Interviewer: An arginine sits beside a patch of methionines and phenylalanines on the strands of our target, chorismate mutase from Streptomyces. A 64-residue minibinder is modelled against that surface.

The target sequence is: MYSTVRAVRGAIRSDANTREAIARATVDLVDGVLQKNDLRPEDIEALMFTMTSDLTADIPPLVLAEQGVLDVPCLCAAEPRWDGEMPRVIRVMAFVREGPDQPLEHVYLSGAAPTRPSLDPRPGHRP

The starting binder is: MIVFEVDGLPVKEVLPSKVPKRQLKDLKLLYKISKKFLKKNDDPNDPYVMTAKIFVKMYEEEYS

Predicted complex (target, then binder):
Amino acid sequence: MYSTVRAVRGAIRSDANTREAIARATVDLVDGVLQKNDLRPEDIEALMFTMTSDLTADIPPLVLAEQGVLDVPCLCAAEPRWDGEMPRVIRVMAFVREGPDQPLEHVYLSGAAPTRPSLDPRPGHRP
Amino acid sequence: MIVFEVDGLPVKEVLPSKVPKRQLKDLKLLYKISKKFLKKNDDPNDPYVMTAKIFVKMYEEEYS
């Protein structure tokens, strides 16, 4: 069996565009991904974050750097602004190091769960 | 705006010959992961696909 990089997605809504709310949301999101999937920080190879464009007060990689608990390469990008976007969303994809081939569960917090992919009550759907 | 953060330092414009070895290692890892992800994921409306494409393009322009 040859290995592939496995990934798990997550999202959370921040209560506000403030440093404090973004920091709380980031920590809760990352902790949620680790706990739901029984992952240790050392199991994570890299993180990719996105934020809706209405979140400008801080960025998740800097929040994590202040924690000092999870020291992995990170990307962070702003999502395109569009009329159907859910406000104040932080998204993460965690790339998990090779290990037992068990299913990973995506994590959605604070109302950030997507609706059914084939039914999109929000404009600008995801397939 | 795309913000790339490696080892606590935002990476927007970095000359290859002056990148600390640890940051360059992390950028190469992120590049490999992004390329592999894009082979299996092509939805143009997926925020992660958008981000990976932008990063790969920027990496190839700066470091290839």

Designer: Every structure and every change in binding here comes from computation, not measurement.

Interviewer: If we introduce D to F at position 43, should we expect the binder to improve?

Designer: No, expect a large decline. The binder's D43 lies in a loop against the target's P127, and with phenylalanine there, the binder can no longer be placed reliably. The loop may need a small polar residue, though that one contact hardly explains so large a loss. The starting design remains the current lead.

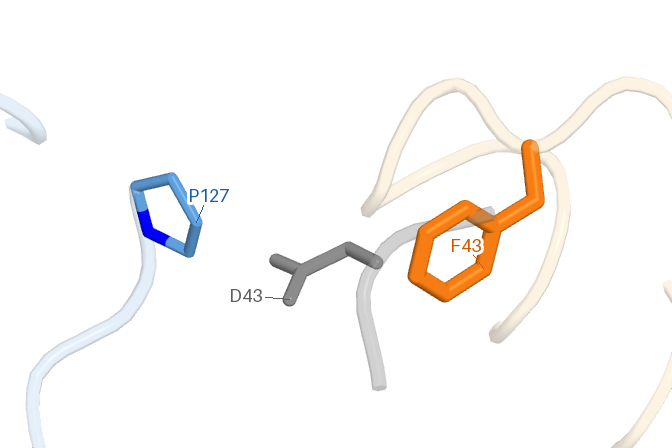
D to F at position 43 near the target's P127, with the variant laid onto the earlier pose, the old side chain gray, the new one orange and target residues blue. Throughout, dashed lines are the polar contacts of just the one model drawn; a bond that most other predictions lack is treated as absent in the text.

Interviewer: Does Y to F at position 48 improve binding to the target?

Designer: Yes, predicted binding improves greatly, and this becomes the current lead. In the binder's second helix, Y48 rests against the target's R9, M48, R91, V92 and M93 and hydrogen bonds to the backbone of V92. Phenylalanine gives up that bond, keeps those neighbours and adds the target's T50. The pose shifts, and the binder's V3 loses its backbone hydrogen bond with the target's C76. My inference is that the ring settles better into this pocket without a hydroxyl to accommodate.

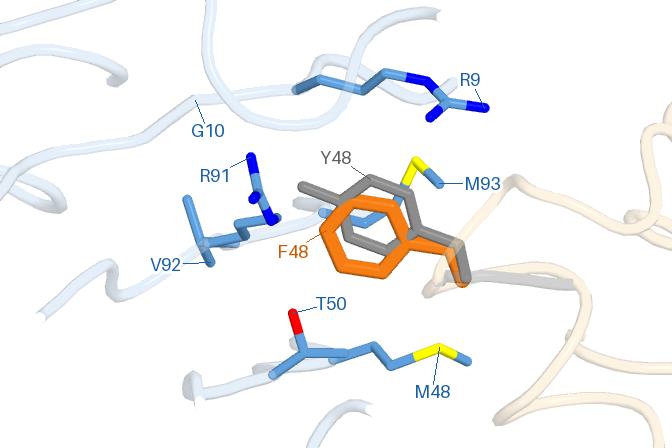
Y to F at position 48, among the target's R9, M48, T50, R91, V92 and M93.

Interviewer: Should the design with D to Y at position 26 be considered a downgrade from the current lead?

Designer: Yes, a predicted downgrade, so the aspartate stays. D26, in the binder's first helix, lies against the target's P73. Tyrosine keeps that contact and hydrogen bonds to the target's D71, while the binder's V3 regains its backbone bond with the target's C76. Those gains leave the decline unexplained, and show that added hydrogen bonds do not guarantee a better design.

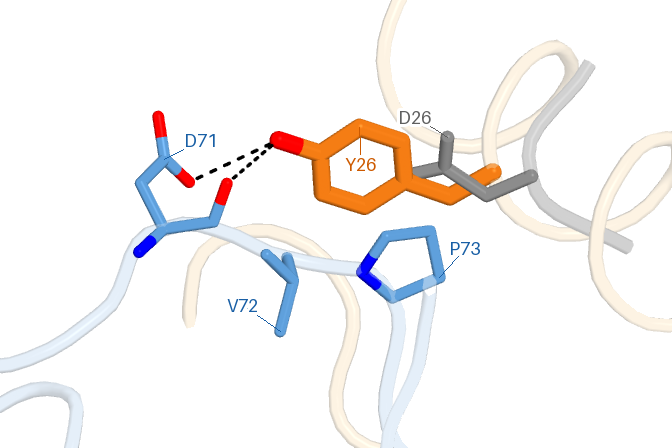
D to Y at position 26, beside the target's D71, V72 and P73.

Interviewer: What's the likely effect of L to V at position 29?

Designer: Likely no real change in predicted binding. Leucine in this first-helix position touches the target's E45, whereas the shorter valine touches its P73. One modest contact seems to replace another, and the current lead keeps L29.

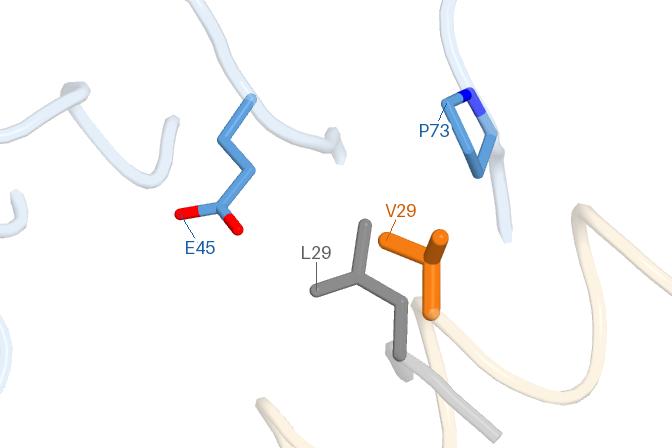
L to V at position 29, with the target's E45 and P73.

Interviewer: Up, down, or flat: binding after E to V at position 13?

Designer: Sharply up in the prediction, making this the current lead. E13, on the binder's second strand, has no lasting contact with the target, but valine sits against the target's L75. The pose shifts and its neighbours join in: the binder's V11 also meets L75, its K12 forms a backbone hydrogen bond with the target's C76, and its V14 reaches the target's P61. Valine is nonpolar and favors strands, which plausibly helps this strand lie along the target's and cover the leucine.

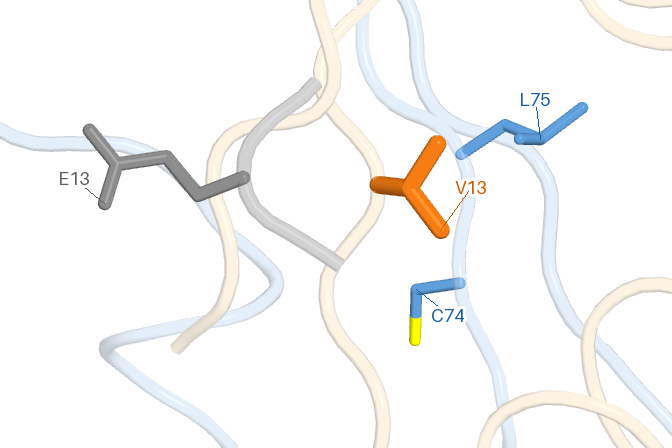
E to V at position 13 beside the target's C74 and L75, with the old binder laid onto the new pose.

Interviewer: Suppose we introduce D to Y at position 26 on this new background. What happens to binding?

Designer: Predicted binding decreases steeply, and the edit is dropped. The binder adopts a different pose, with Y26 against the target's E45, where D26 lies against its P73. Tyrosine fares worse on both backgrounds despite finding different partners, so its bulk or the lost charge may be the trouble.

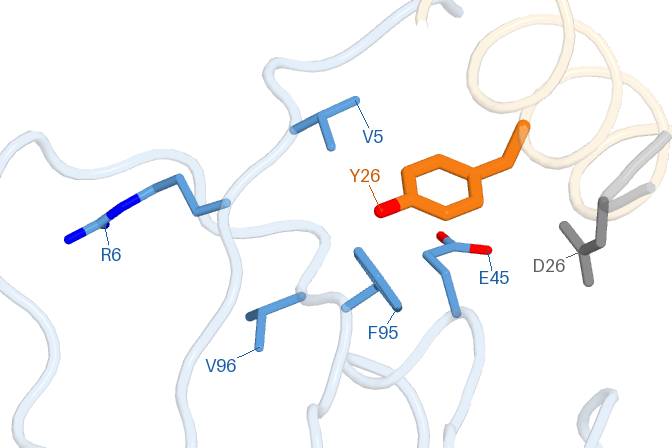
D to Y at position 26 near the target's V5, E45 and F95, with the old binder laid onto the new pose.

Interviewer: If we introduce F to I at position 48, should we expect an improvement?

Designer: No, expect a severe decline. In the current lead, F48 nestles among the target's R9, M48, F49, T50, R91, V92 and M93. With isoleucine, no dependable pose emerges. Being hydrophobic is apparently not enough: a shorter, branched side chain probably cannot fill the space that the flat ring does. F48 stays.

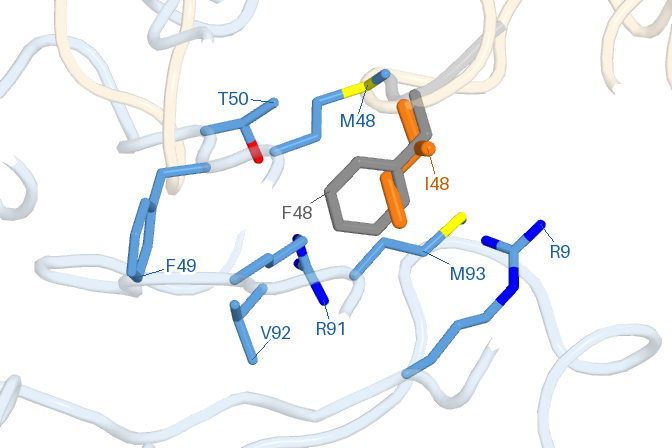
F to I at position 48 among the target's R9, M48, F49, T50, R91, V92 and M93, with the variant laid onto the earlier pose.

Interviewer: Does P to K at position 10 improve binding?

Designer: Yes, it is predicted to, and this design becomes the current lead. P10, on the binder's second strand, only grazes the target's C76 and A77, and lysine grazes those and A78. Such faint contacts do not explain the gain. Proline lacks a backbone NH and fits poorly in many strands, so removing it may help the binder's own structure.

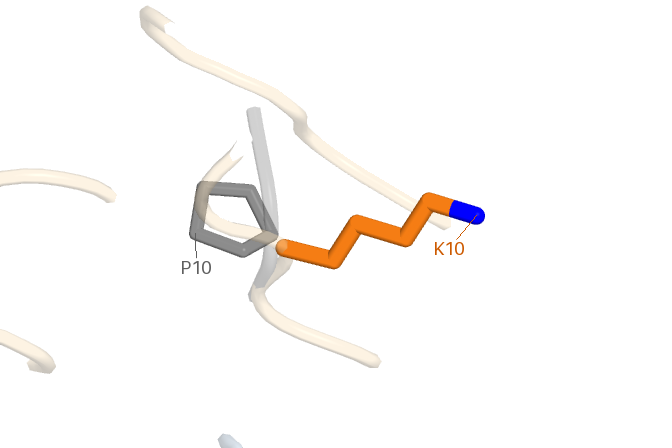
P to K at position 10, with no target residue near enough to draw.

Interviewer: Would V to E at position 13 count as a downgrade from the current lead?

Designer: Yes, a large predicted downgrade, so V13 is kept. Glutamate loses the contact with the target's L75 and finds no steady replacement. The binder's V11, K12 and V14 also let go of the target's L75, C76 and P61, respectively. In the shifted pose, the binder's M1 meets the target's P61 and L62, and its I2 bonds to the backbone of the target's C74, apparently without making up the loss. This reversal supports the idea that valine holds the second strand in the interface.

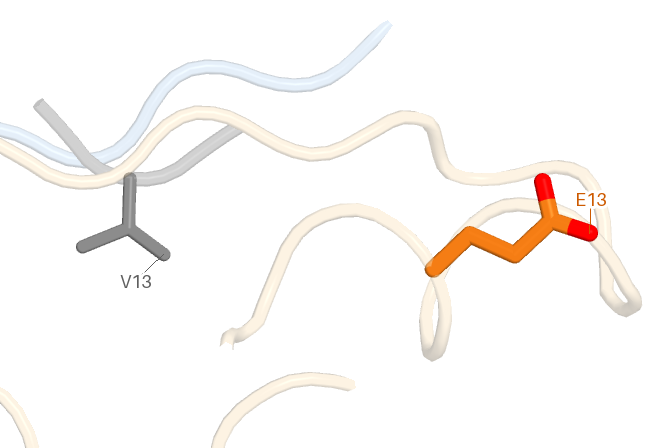
V to E at position 13, with the old binder laid onto the new pose and no target residue near enough to draw.

Interviewer: What's the likely effect of K to R at position 12?

Designer: Likely no real change in modelled binding. Either residue on this strand makes the same backbone hydrogen bond with the target's C76. That bond does not involve the side chain, which is presumably why one long, positive residue serves as well as another. The current lead keeps K12.

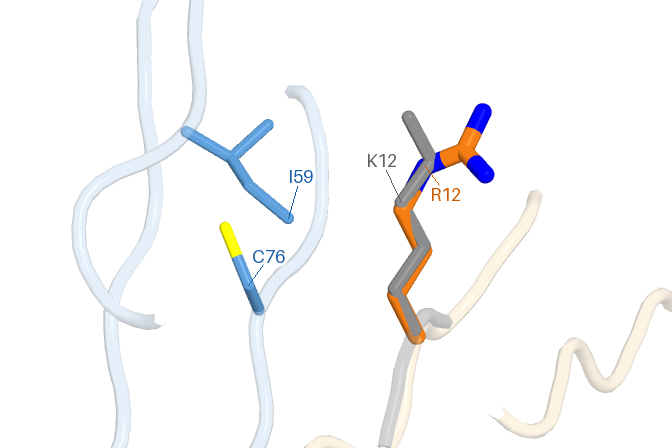
K to R at position 12, with the target's I59 and C76.

Interviewer: Up, down, or flat after I to Y at position 33?

Designer: Flat, by prediction. I33, in the binder's first helix, leans on the target's E45 and F95. Tyrosine keeps both, reaches the target's V5 and hydrogen bonds to E45, while the binder's P47 loses touch with the target's T115. There seems to be room for a larger residue but no net reward, so I33 stays.

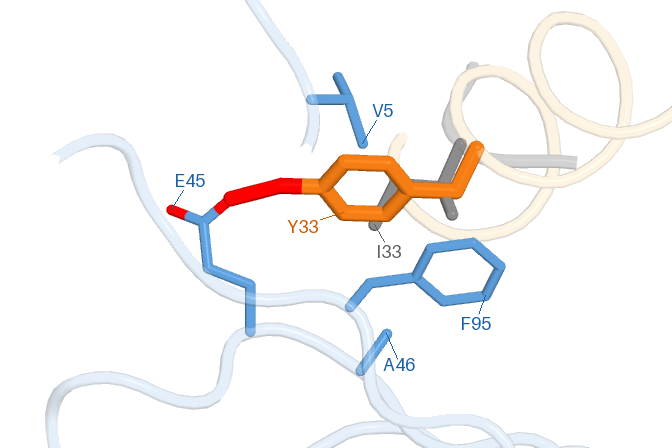
I to Y at position 33, with the target's V5, E45, A46 and F95.

Interviewer: Say we introduce N to Y at position 45. What happens to binding?

Designer: Binding is expected to fall a long way. The binder's loop residue N45 only brushes the target's T115 and R116, yet tyrosine leaves the complex without a trustworthy pose. Those contacts do not account for it. Asparagine suits tight turns, so it may shape the loop leading into the helix that carries F48. The current lead is unchanged.

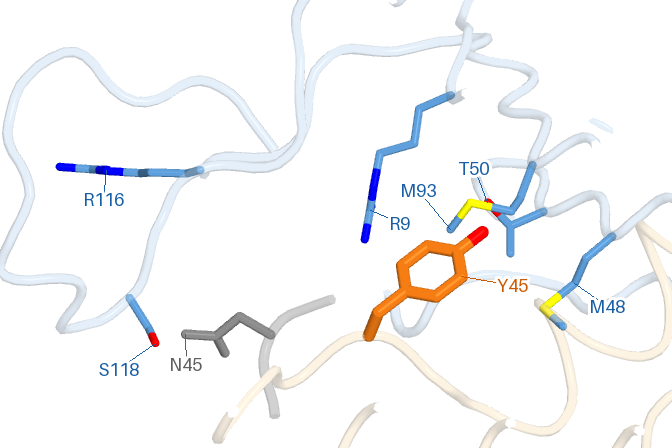
N to Y at position 45 near the target's R9, M48, T50, M93 and R116, with the variant laid onto the earlier pose.

Interviewer: With N to Q at position 41, should we expect the binder to improve?

Designer: No, expect no meaningful change. Both amides, in the same binder loop, make only glancing contact with the target's R9. The binder's K40 picks up a contact with the target's T4, to no evident benefit. The loop seems to tolerate this conservative edit, and N41 is retained.

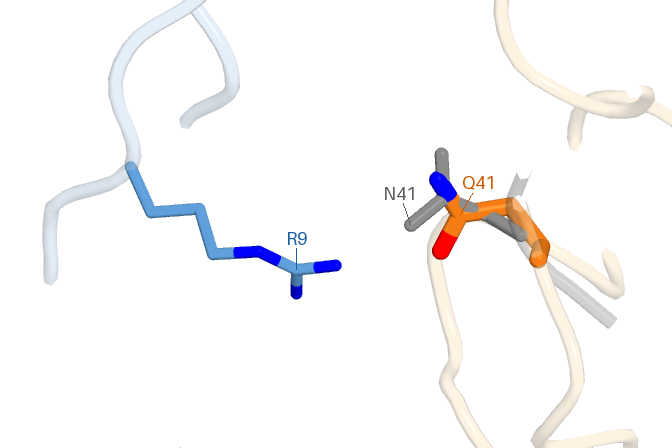
N to Q at position 41, near the target's R9.

Interviewer: Does D to Y at position 43 improve binding?

Designer: No, it makes predicted binding worse, so D43 stays. In the current lead, that aspartate skims the target's R116. Tyrosine skims its P121 and R122 instead, and the binder's P47 parts from the target's T115. That contact also vanishes with tyrosine at position 33, at no apparent cost, so it is a weak explanation. Both aromatic residues tried at position 43 lose ground, suggesting that the loop prefers aspartate's size or charge.

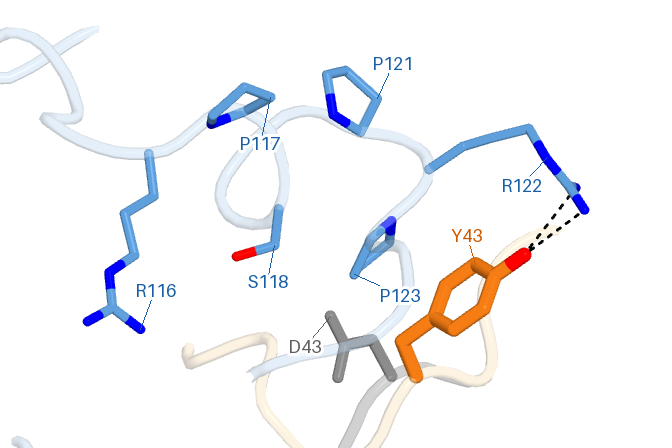
D to Y at position 43, with the target's R116, P121 and R122 and their neighbours.

Interviewer: Is K to I at position 10 a downgrade from the current lead?

Designer: No, the prediction is essentially a lateral move, and K10 stays. Isoleucine, like lysine, sits at the fringe of the target's C76, A77 and A78. The positive charge therefore seems unimportant here.

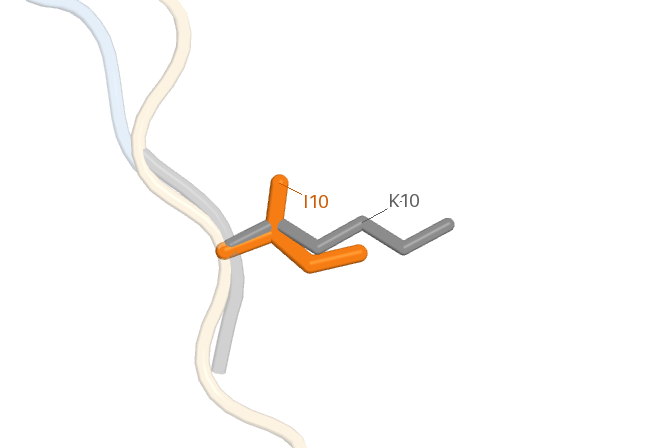
K to I at position 10, with no target residue close enough to show.

Interviewer: And the likely effect of K to L at position 10?

Designer: Likely no real change in computed binding, so K10 stays again. Leucine has the same faint contacts with the target's C76, A77 and A78. With lysine, isoleucine and leucine all comparable, the earlier gain most plausibly comes from removing proline.

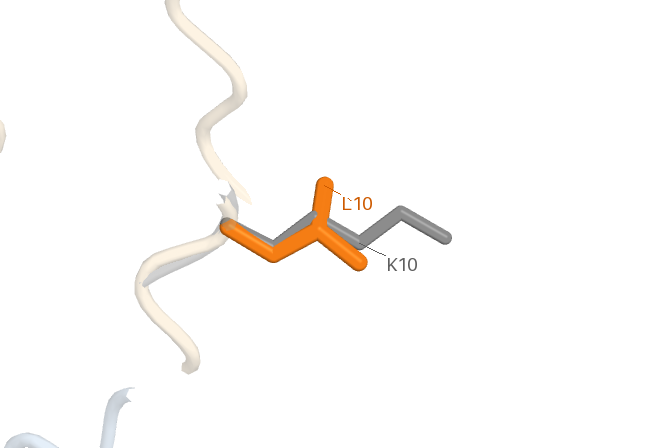
K to L at position 10, with no target residue within drawing range.

Interviewer: Which design comes out best overall?

Designer: The one carrying Y to F at position 48, E to V at position 13 and P to K at position 10. It is predicted to bind far better than the start, and its interface is modelled with confidence.

Its sequence is: MIVFEVDGLKVKVVLPSKVPKRQLKDLKLLYKISKKFLKKNDDPNDPFVMTAKIFVKMYEEEYS

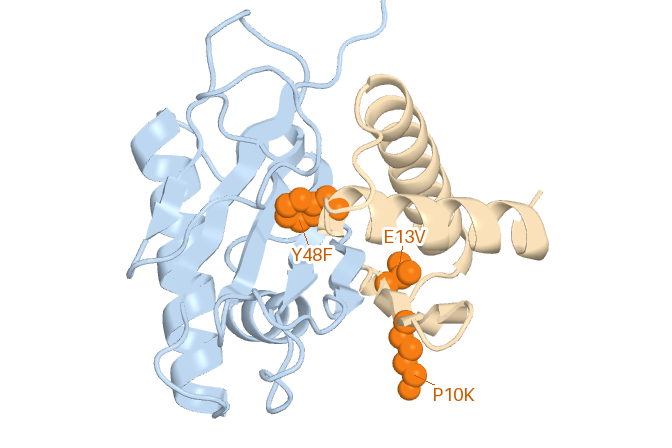
The whole final complex, with the target pale blue, the binder pale orange and the side chains that differ from the start as orange spheres.

Interviewer: So what does this target want from a binder?

Designer: The predictions favor two anchors. One is phenylalanine at binder position 48, in the pocket around the target's R9, M48 and M93, where both tyrosine and isoleucine do much worse. Nearby, the binder's D46 forms a salt bridge with that arginine.

The other is a strand laid along the target's own, with binder positions 12 and 14 bonding to the backbones of the target's C76 and C74. It favors a nonpolar residue such as valine at position 13, covering the target's L75 together with the binder's V11, L30, T51 and F55. The binder's I33 and F37 add hydrophobic cover over the target's F95.

Binder positions 12, 29, 33 and 41 accept the alternatives tried, and position 10 accepts lysine, isoleucine or leucine. The predictions argue against proline at position 10, glutamate at 13, and aromatic rings in place of the small polar residues at 26, 43 and 45, even where those residues scarcely reach the target.